User: A tyrosine beside a leucine, at the end of a helix, is the landmark of this site on Thermococcus phosphoenolpyruvate--glycerone phosphotransferase.

The target is: MKLWEGTDMLSILILSHSPDVAKGVKDICLQMAPENVIIEAIGGTKEGKLGIDAERVVLTLKELIKKSDGVIILGDIGSTILAAKNAIQMCDNPKKVRLVDSPLVEGSIVAAVEAYLGSSLEEVAKKAEEVKFASKL

The starting minibinder, 72 residues long, is: SRERRRRRRRIARRIRRILRRIIRAGGRGPDRTIAAFIEALLLYRELVELGASEEEIEELKELFREALRPFL

In silico complex, binder last:
């Protein structure tokens, strides 16, 4: 399979303590942004239990850095955020990565749509973070 | 070219019409409005390939942001 090398293509890395939550968020994002953005989801341990496979996070982040112009990472609870921070420390080009402080579901949706629209890494991160200030009521 | 410019204008008008309808719906009818939103995204990519100006792109991005808000 040929790697995509578009100069404006971004990746979104969705991290969750639950493998089902990670997959569900990815599915919603793909509905809203069906192309022009790379979306990956990681959740659960190697055995498929609740937790996070930190080694897989590292390897996936390194791959996404090679495939795209930048990577947006979102997580749901503390263990996923810690795994993201560790992966960023271990990668070769951390300035291509933004760990976004936003609710996982809504933040990922905004990130996916912004990336599809061709927004820069910094714009995508900013817009995704702004979600935490939005009222649902 | 004249034909490319005419096609860009037609696509841009359709995107705006779709997004404004979604915004006016305010979250009502989510299945149809999500499908319309996706249609507008596909048209947007075609518009970008035809060479829309930076100003038009930024205006359309703001409309997409407004249209997305009721789904969040």
């Amino acid at each position: 399979m040929k790697l995509w090398e578009g100069t404006d293509m971004l990746s979104i890395l969705i991290l969750s303590h639950s493998p089902d939550v990670a997959k569900g968020v990815k599915d919603i994002c793909l509905q809203m942004a069906p192309e022009n953005v790379i979306i990956e989801a990681i959740g659960g341990t190697k055995e498929g239990k609740l937790g996070i496979d930190a080694e897989r996070v590292v390897l996936t982040l390194k791959e996404l850095i090679k495939k795209s112009d930048g990577v947006i990472i979102l997580g749901d609870i503390g263990s996923t955020i810690l795994a993201a921070k560790n992966a960023i420390q271990m990668c070769d080009n951390p300035k291509k990565v933004r760990l976004v402080d936003s609710p996982l579901v809504e933040g990922s949706i905004v990130a996916a749509v912004e990336a599809y629209l061709g927004s820069s890494l910094e714009e995508v991160a900013k817009k995704a973070e702004e979600v935490k200030f939005a009222s649902k009521l | 070219s004249r034909e490319r410019r005419r096609r860009r204008r037609r696509i841009a008008r359709r995107i705006r019409r779709i997004l404004r309808r979604i915004i006016r719906a305010g979250g009502r009818g989510p299945d149809r409005t999500i499908a319309a939103f996706i249609e507008a995204l596909l048209l947007y990519r075609e518009l970008v390939e035809l060479g829309a100006s930076e100003e038009e792109i930024e205006e359309l991005k703001e409309l997409f942001r407004e249209a997305l808000r009721p789904f969040l």

How do they meet?

Reply: That pair is the target's Y116 and L117. Binder helix 2 lies against them and reaches target Q31 and M32, while helix 3 covers target I109, V110 and V113 and meets the charged E114, E123 and K127. Every structure and change in binding here is predicted rather than measured. Each mutant is built on and compared with the incumbent, the best design so far.

User: Would K61S+L68V likely compromise the binder's hold?

Reply: Yes, likely severely, so the starting design stays. In helix 3, K61 touches target L117, hydrogen-bonds to S119 and forms a salt bridge with E123, while L68 rests on target I109, V110 and V113. With both shortened, the binder cannot be placed reliably, and neither mutation can be singled out.

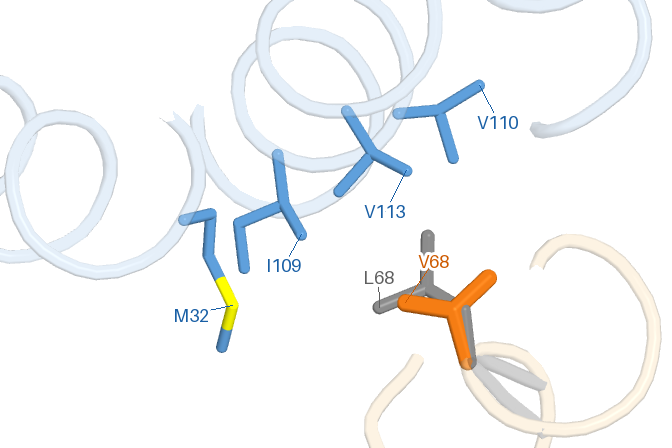
L68V near target M32, I109, V110 and V113, with the old side chain gray, the new one orange and target residues blue. Throughout, dashed lines are the polar contacts of just the one model drawn; a bond that most other predictions lack is treated as absent in the text.

User: Is L68I likely to be harmful to binding?

Reply: No, likely neutral, and it is not adopted. Isoleucine keeps target V113 but loses I109 and V110. A hydrophobic side chain of the same size apparently serves despite its different branching.

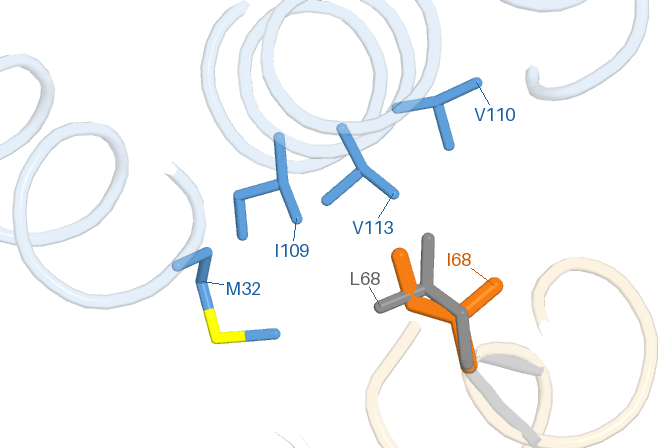
L68I beside target M32, I109, V110 and V113.

User: Does L42K+F64W hurt binding?

Reply: Yes, predicted binding suffers greatly. Binder position 42 only grazes the target either way, and W64 meets target L117 as F64 does, but binder I38 loses target Q31. The larger ring might disturb the fit, though its effect is not isolated.

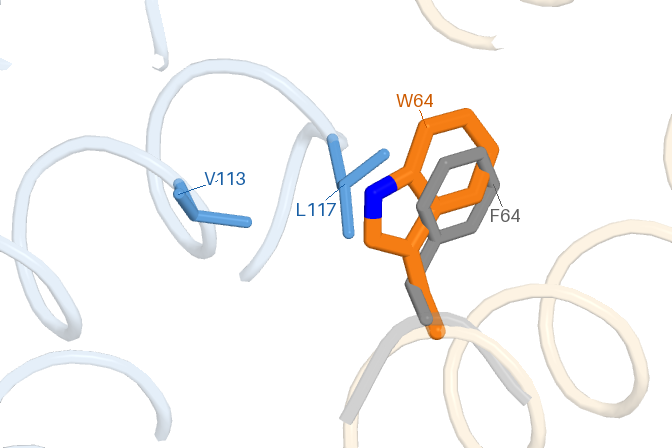
F64W beside target V113 and L117.

User: Would L42R likely compromise the hold?

Reply: Unlikely; the hold would probably tighten, and this becomes the incumbent. On helix 2, the leucine brushes target E35 and Y116, and the arginine only skims Y116. Farther away, binder L72 gains a backbone hydrogen bond to target K136. The local contacts do not explain the gain.

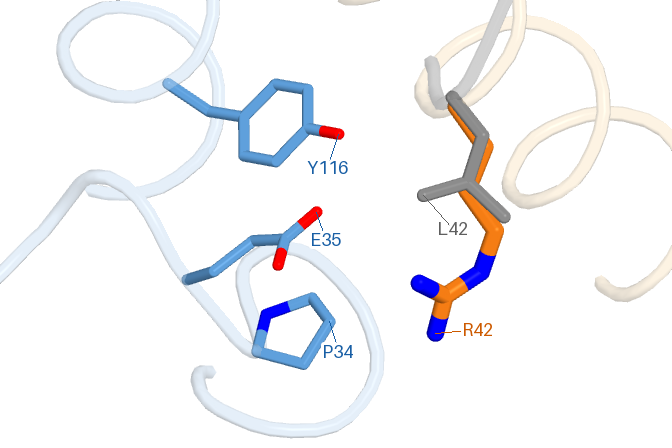
L42R near target P34, E35 and Y116.

User: Is R42W+R45Q likely to be harmful?

Reply: Yes, likely harmful, so both arginines stay. Binder position 42 remains marginal, but R45, also on helix 2, has a salt bridge to target E35 that glutamine cannot make. Q45 keeps the hydrogen bond to target N36, touches W4 and Y116 and bonds to the Y116 backbone, while binder L41 loses target L117. The new contacts may not repay the lost charge.

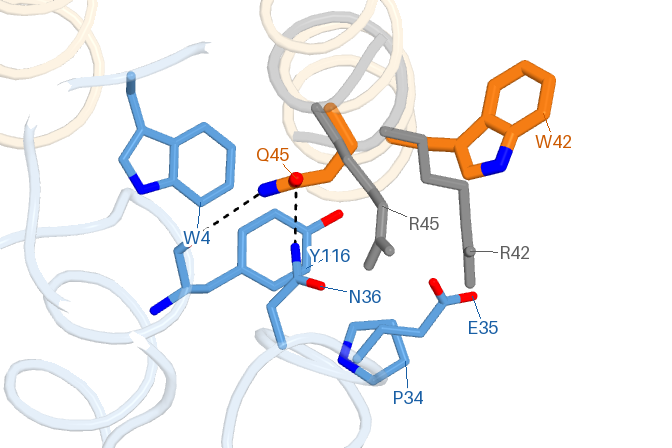
R42W+R45Q among target W4, P34, E35, N36 and Y116.

User: Does L41F+L72F hurt binding?

Reply: Yes, it is predicted to hurt badly. On helix 2, F41 adds target M32 and V113 to the leucine's Y116 and L117. Terminal F72 keeps target E106, I109 and V110 but loses the K136 bond. Although binder I34 gains target Q31, binder F37, I38 and L68 lose target V113, Q31 and V110 respectively, suggesting that the rings displace their neighbours.

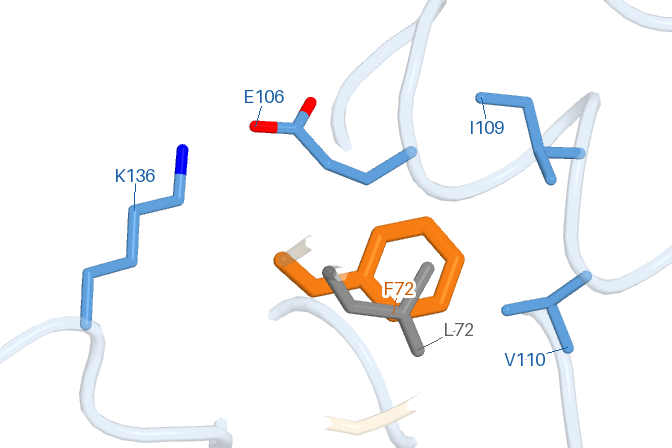
L72F beside target E106, I109, V110 and K136.

User: Would Y44M+L68N likely compromise the hold?

Reply: Yes, likely by a wide margin, and the binder shifts. Its Y44 lies against target L117 and hydrogen-bonds to that backbone, whereas methionine touches target W4 instead. Binder N68 stays on target V110 and V113, adding hydrogen bonds to V110, E114 and K127, and binder R65 replaces K61 in bonding to target S119. Losing the hydroxyl and placing an amide on a hydrophobic patch could both be costly.

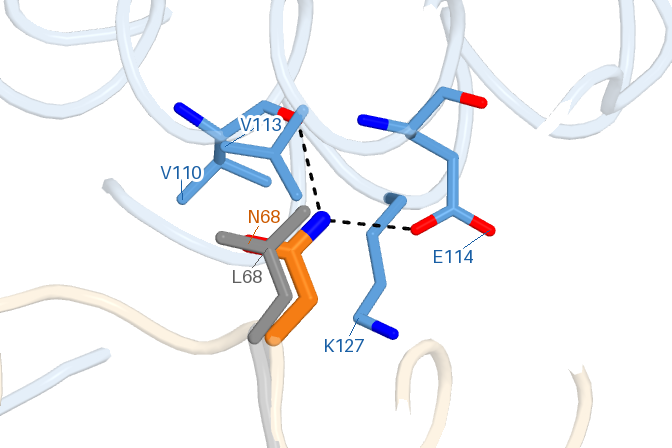
L68N near target V110, V113, E114 and K127, with the old binder laid onto the new pose.

User: Is R45Y likely to be harmful?

Reply: Yes, binding likely weakens. Tyrosine still touches target E35 but lacks the salt bridge to it and the hydrogen bond to N36. Binder L41 also loses target L117, and binder L72 its bond to target K136. As with glutamine, the inference is that this acidic loop prefers a positive partner.

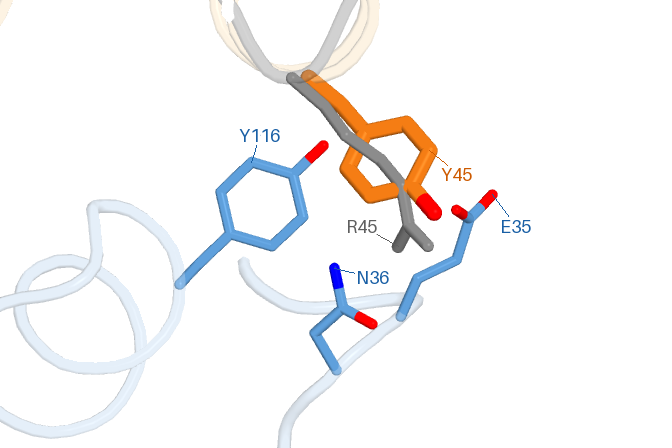
R45Y beside target E35, N36 and Y116.

User: Does R42V+F64N hurt binding?

Reply: Yes, the predicted loss is large, and the L42R design remains the incumbent. No dependable arrangement of the complex emerges, so the new contacts are unknown. Binder R42 only skims target Y116, whereas F64 covers target L117, so swapping that ring for a small polar group is a plausible but unproven cause.

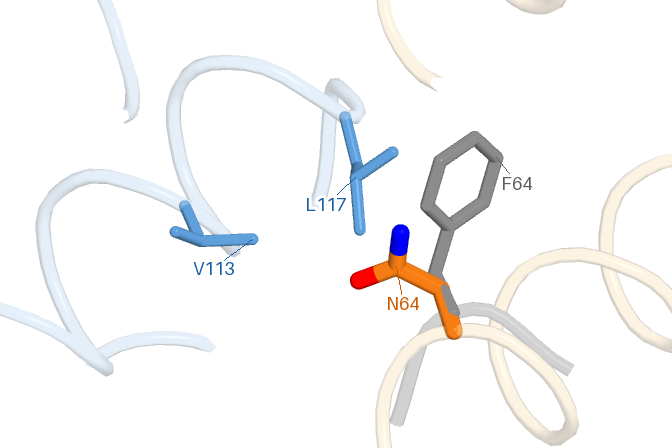
F64N near target V113 and L117.

User: Would G29D+I38V likely compromise the hold?

Reply: Unlikely; it would probably tighten, and both mutations join the incumbent. Binder position 29, in a loop, has no lasting target contact either way. On helix 2, position 38 trades target Q31 for M32 and P34. Binder I34 gains target Q31 and M32, and binder F71 also reaches M32. The smaller valine may let hydrophobic groups close around that methionine, though D29 could contribute.

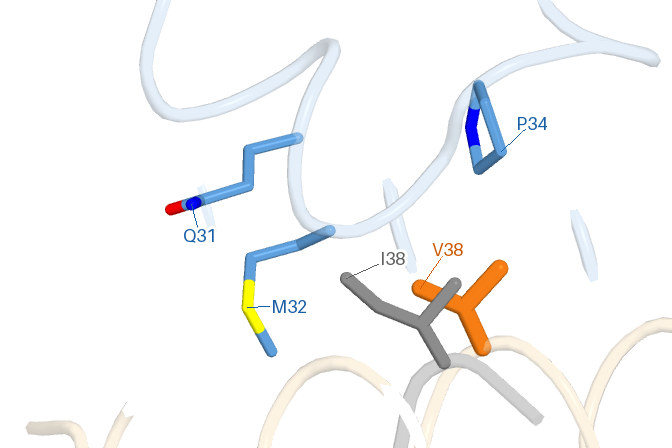
I38V beside target Q31, M32 and P34.

User: Is L41W+R42S likely to be harmful?

Reply: Yes, likely very harmful. In this incumbent, R42 forms a salt bridge with target E35, which serine gives up. Binder W41 touches target Y116 and L117 as leucine does, but binder V38 loses target M32 and P34. Extra bulk and missing charge may both matter.

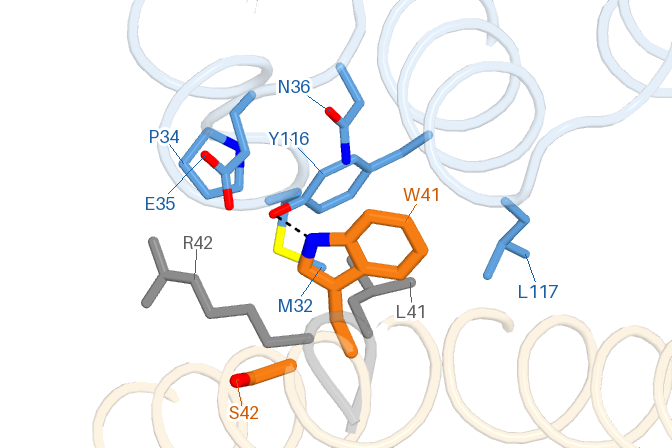
L41W+R42S among target M32, P34, E35, Y116 and L117.

User: Does I11L+I15V hurt binding?

Reply: No, predicted binding is essentially unchanged, and the incumbent stays. Both are conservative swaps in binder helix 1, with no persistent target contact before or after.

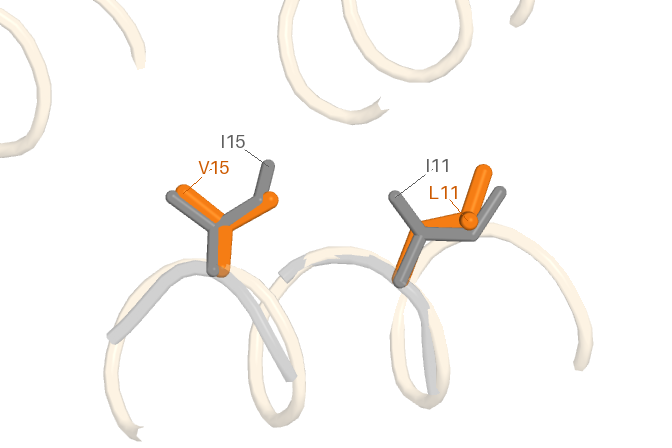
I11L+I15V, with no target residue near enough to draw.

User: Would I34L+L41R+K61R likely compromise the hold?

Reply: Yes, likely a great deal. Binder L34 keeps target Q31 but loses M32. R41 leaves target L117 for P34 and the M32 backbone, bringing charge into hydrophobic surroundings. R61 exchanges target S119 and E123 for hydrogen bonds to the L117 and G118 backbone. The binder's V38 contacts and R42 salt bridge also disappear, so the blame cannot be apportioned.

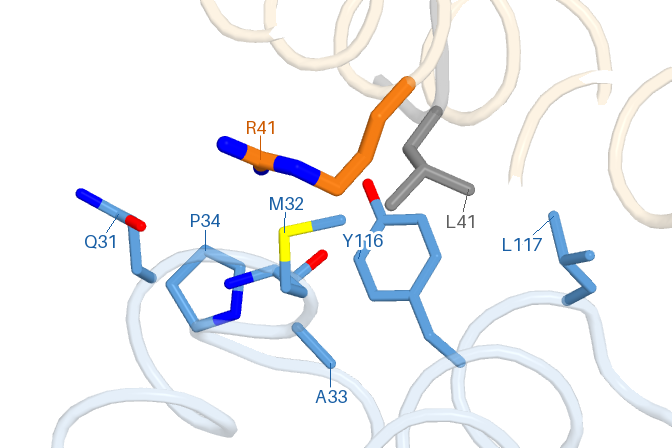
L41R among target Q31, M32, P34, Y116 and L117.

User: Is F37L+V38I+I57T likely to be harmful?

Reply: Yes, likely very much so. Binder L37 keeps target M32 but, unlike the ring, misses V113. Position 38 returns from target M32 and P34 to Q31, and binder position 57 has no regular target partner. Binder I34 loses M32 and R42 its salt bridge, although binder L41 gains M32 and L68 gains target I109. The fit around the methionine seems disturbed.

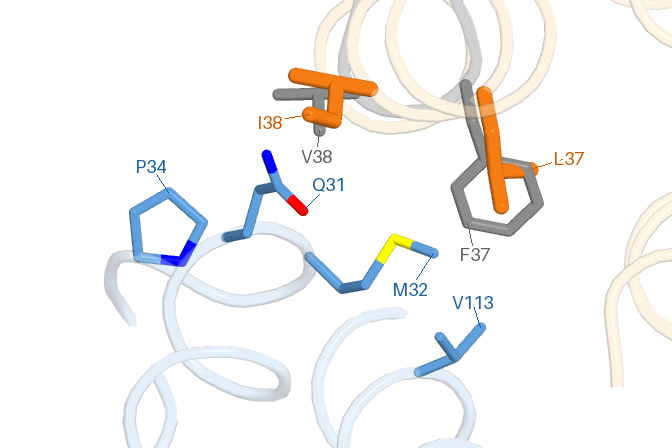
F37L+V38I beside target Q31, M32, P34 and V113.

User: Does K61L hurt binding?

Reply: Yes, predicted binding falls sharply. Leucine preserves the contact with target L117 but can neither hydrogen-bond to S119 nor pair with E123. Binder V38, R42 and F71 also lose target P34, E35 and M32 respectively. This lone mutation suggests that lysine's charged tip matters beyond its hydrocarbon stem.

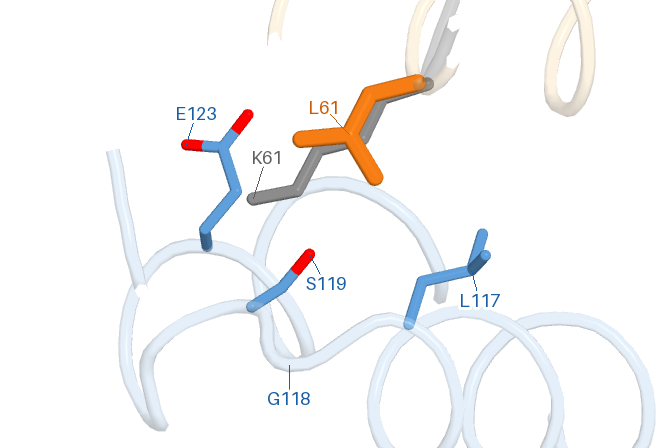
K61L beside target L117, G118, S119 and E123.

User: Would R8M+A35P+P70T likely compromise the hold?

Reply: Unlikely; the hold would probably tighten, and this mutant becomes the incumbent. The positions lie in binder helices 1, 2 and 3, none in sustained contact with the target before or after, and binder L72 loses target V110. The contacts offer no explanation; an effect on the binder's own shape is possible.

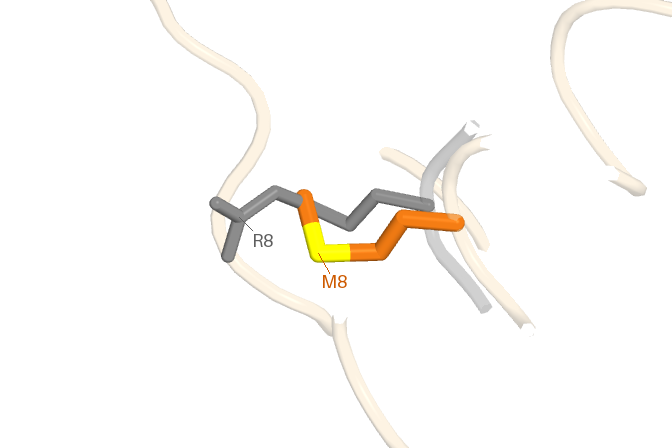
R8M, with no target residue near enough to draw.

User: Is V38L+K61Q likely to be harmful?

Reply: Yes, likely very harmful, and neither is kept. Binder L38 retains target M32 and P34. Q61 touches target L117 and bonds to its backbone but forfeits S119 and E123. Binder R42 loses its salt bridge, and L41 trades target L117 for a backbone bond to Y116. Binder E58 no longer sits near the like-charged target E123, apparently too little relief. The result fits a need for lysine without isolating it.

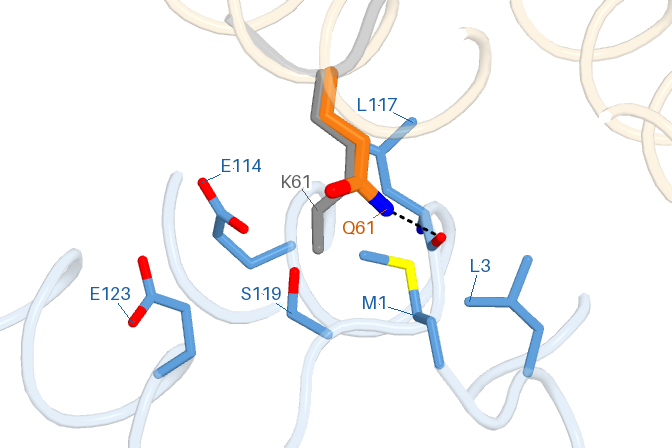
K61Q near target E114, L117, S119 and E123.

User: Which design is best overall, and what does this target want?

Reply: The best carries R8M+G29D+A35P+I38V+L42R+P70T. It is predicted to bind far better than the start, with a confidently modelled interface.

Its sequence is: SRERRRRMRRIARRIRRILRRIIRAGGRDPDRTIPAFVEALRLYRELVELGASEEEIEELKELFREALRTFL

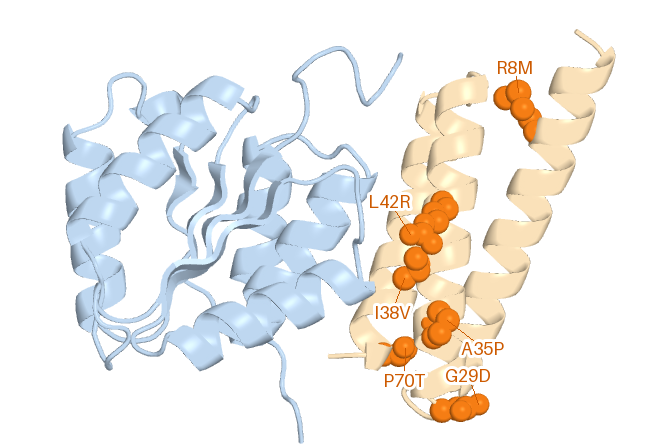
The whole final complex, with the target pale blue, the binder pale orange and side chains that differ from the start as orange spheres.

The predictions favor a closely fitted hydrophobic centre. Binder I34, F37, a small V38 and F71 gather around target M32. Binder L41, Y44 and F64 cover target L117, with the tyrosine also bonding to its backbone. Leucine or isoleucine at binder position 68 meets target V113, and binder L72 lies against target E106 and I109.

Around that centre, they favor positive side chains facing the target's acids. The clearest cases are binder K61, for target S119 and E123, and binder R45, for the loop holding target E35 and N36. In the final model, binder R42 pairs with target E35, and binder R65, never mutated, with target E114 and E123.

They disfavor removing the charge at binder positions 45 and 61. Larger rings at 41, 64 or 72 and small polar groups at 64 or 68 also look best avoided, though that evidence comes only from combined mutations.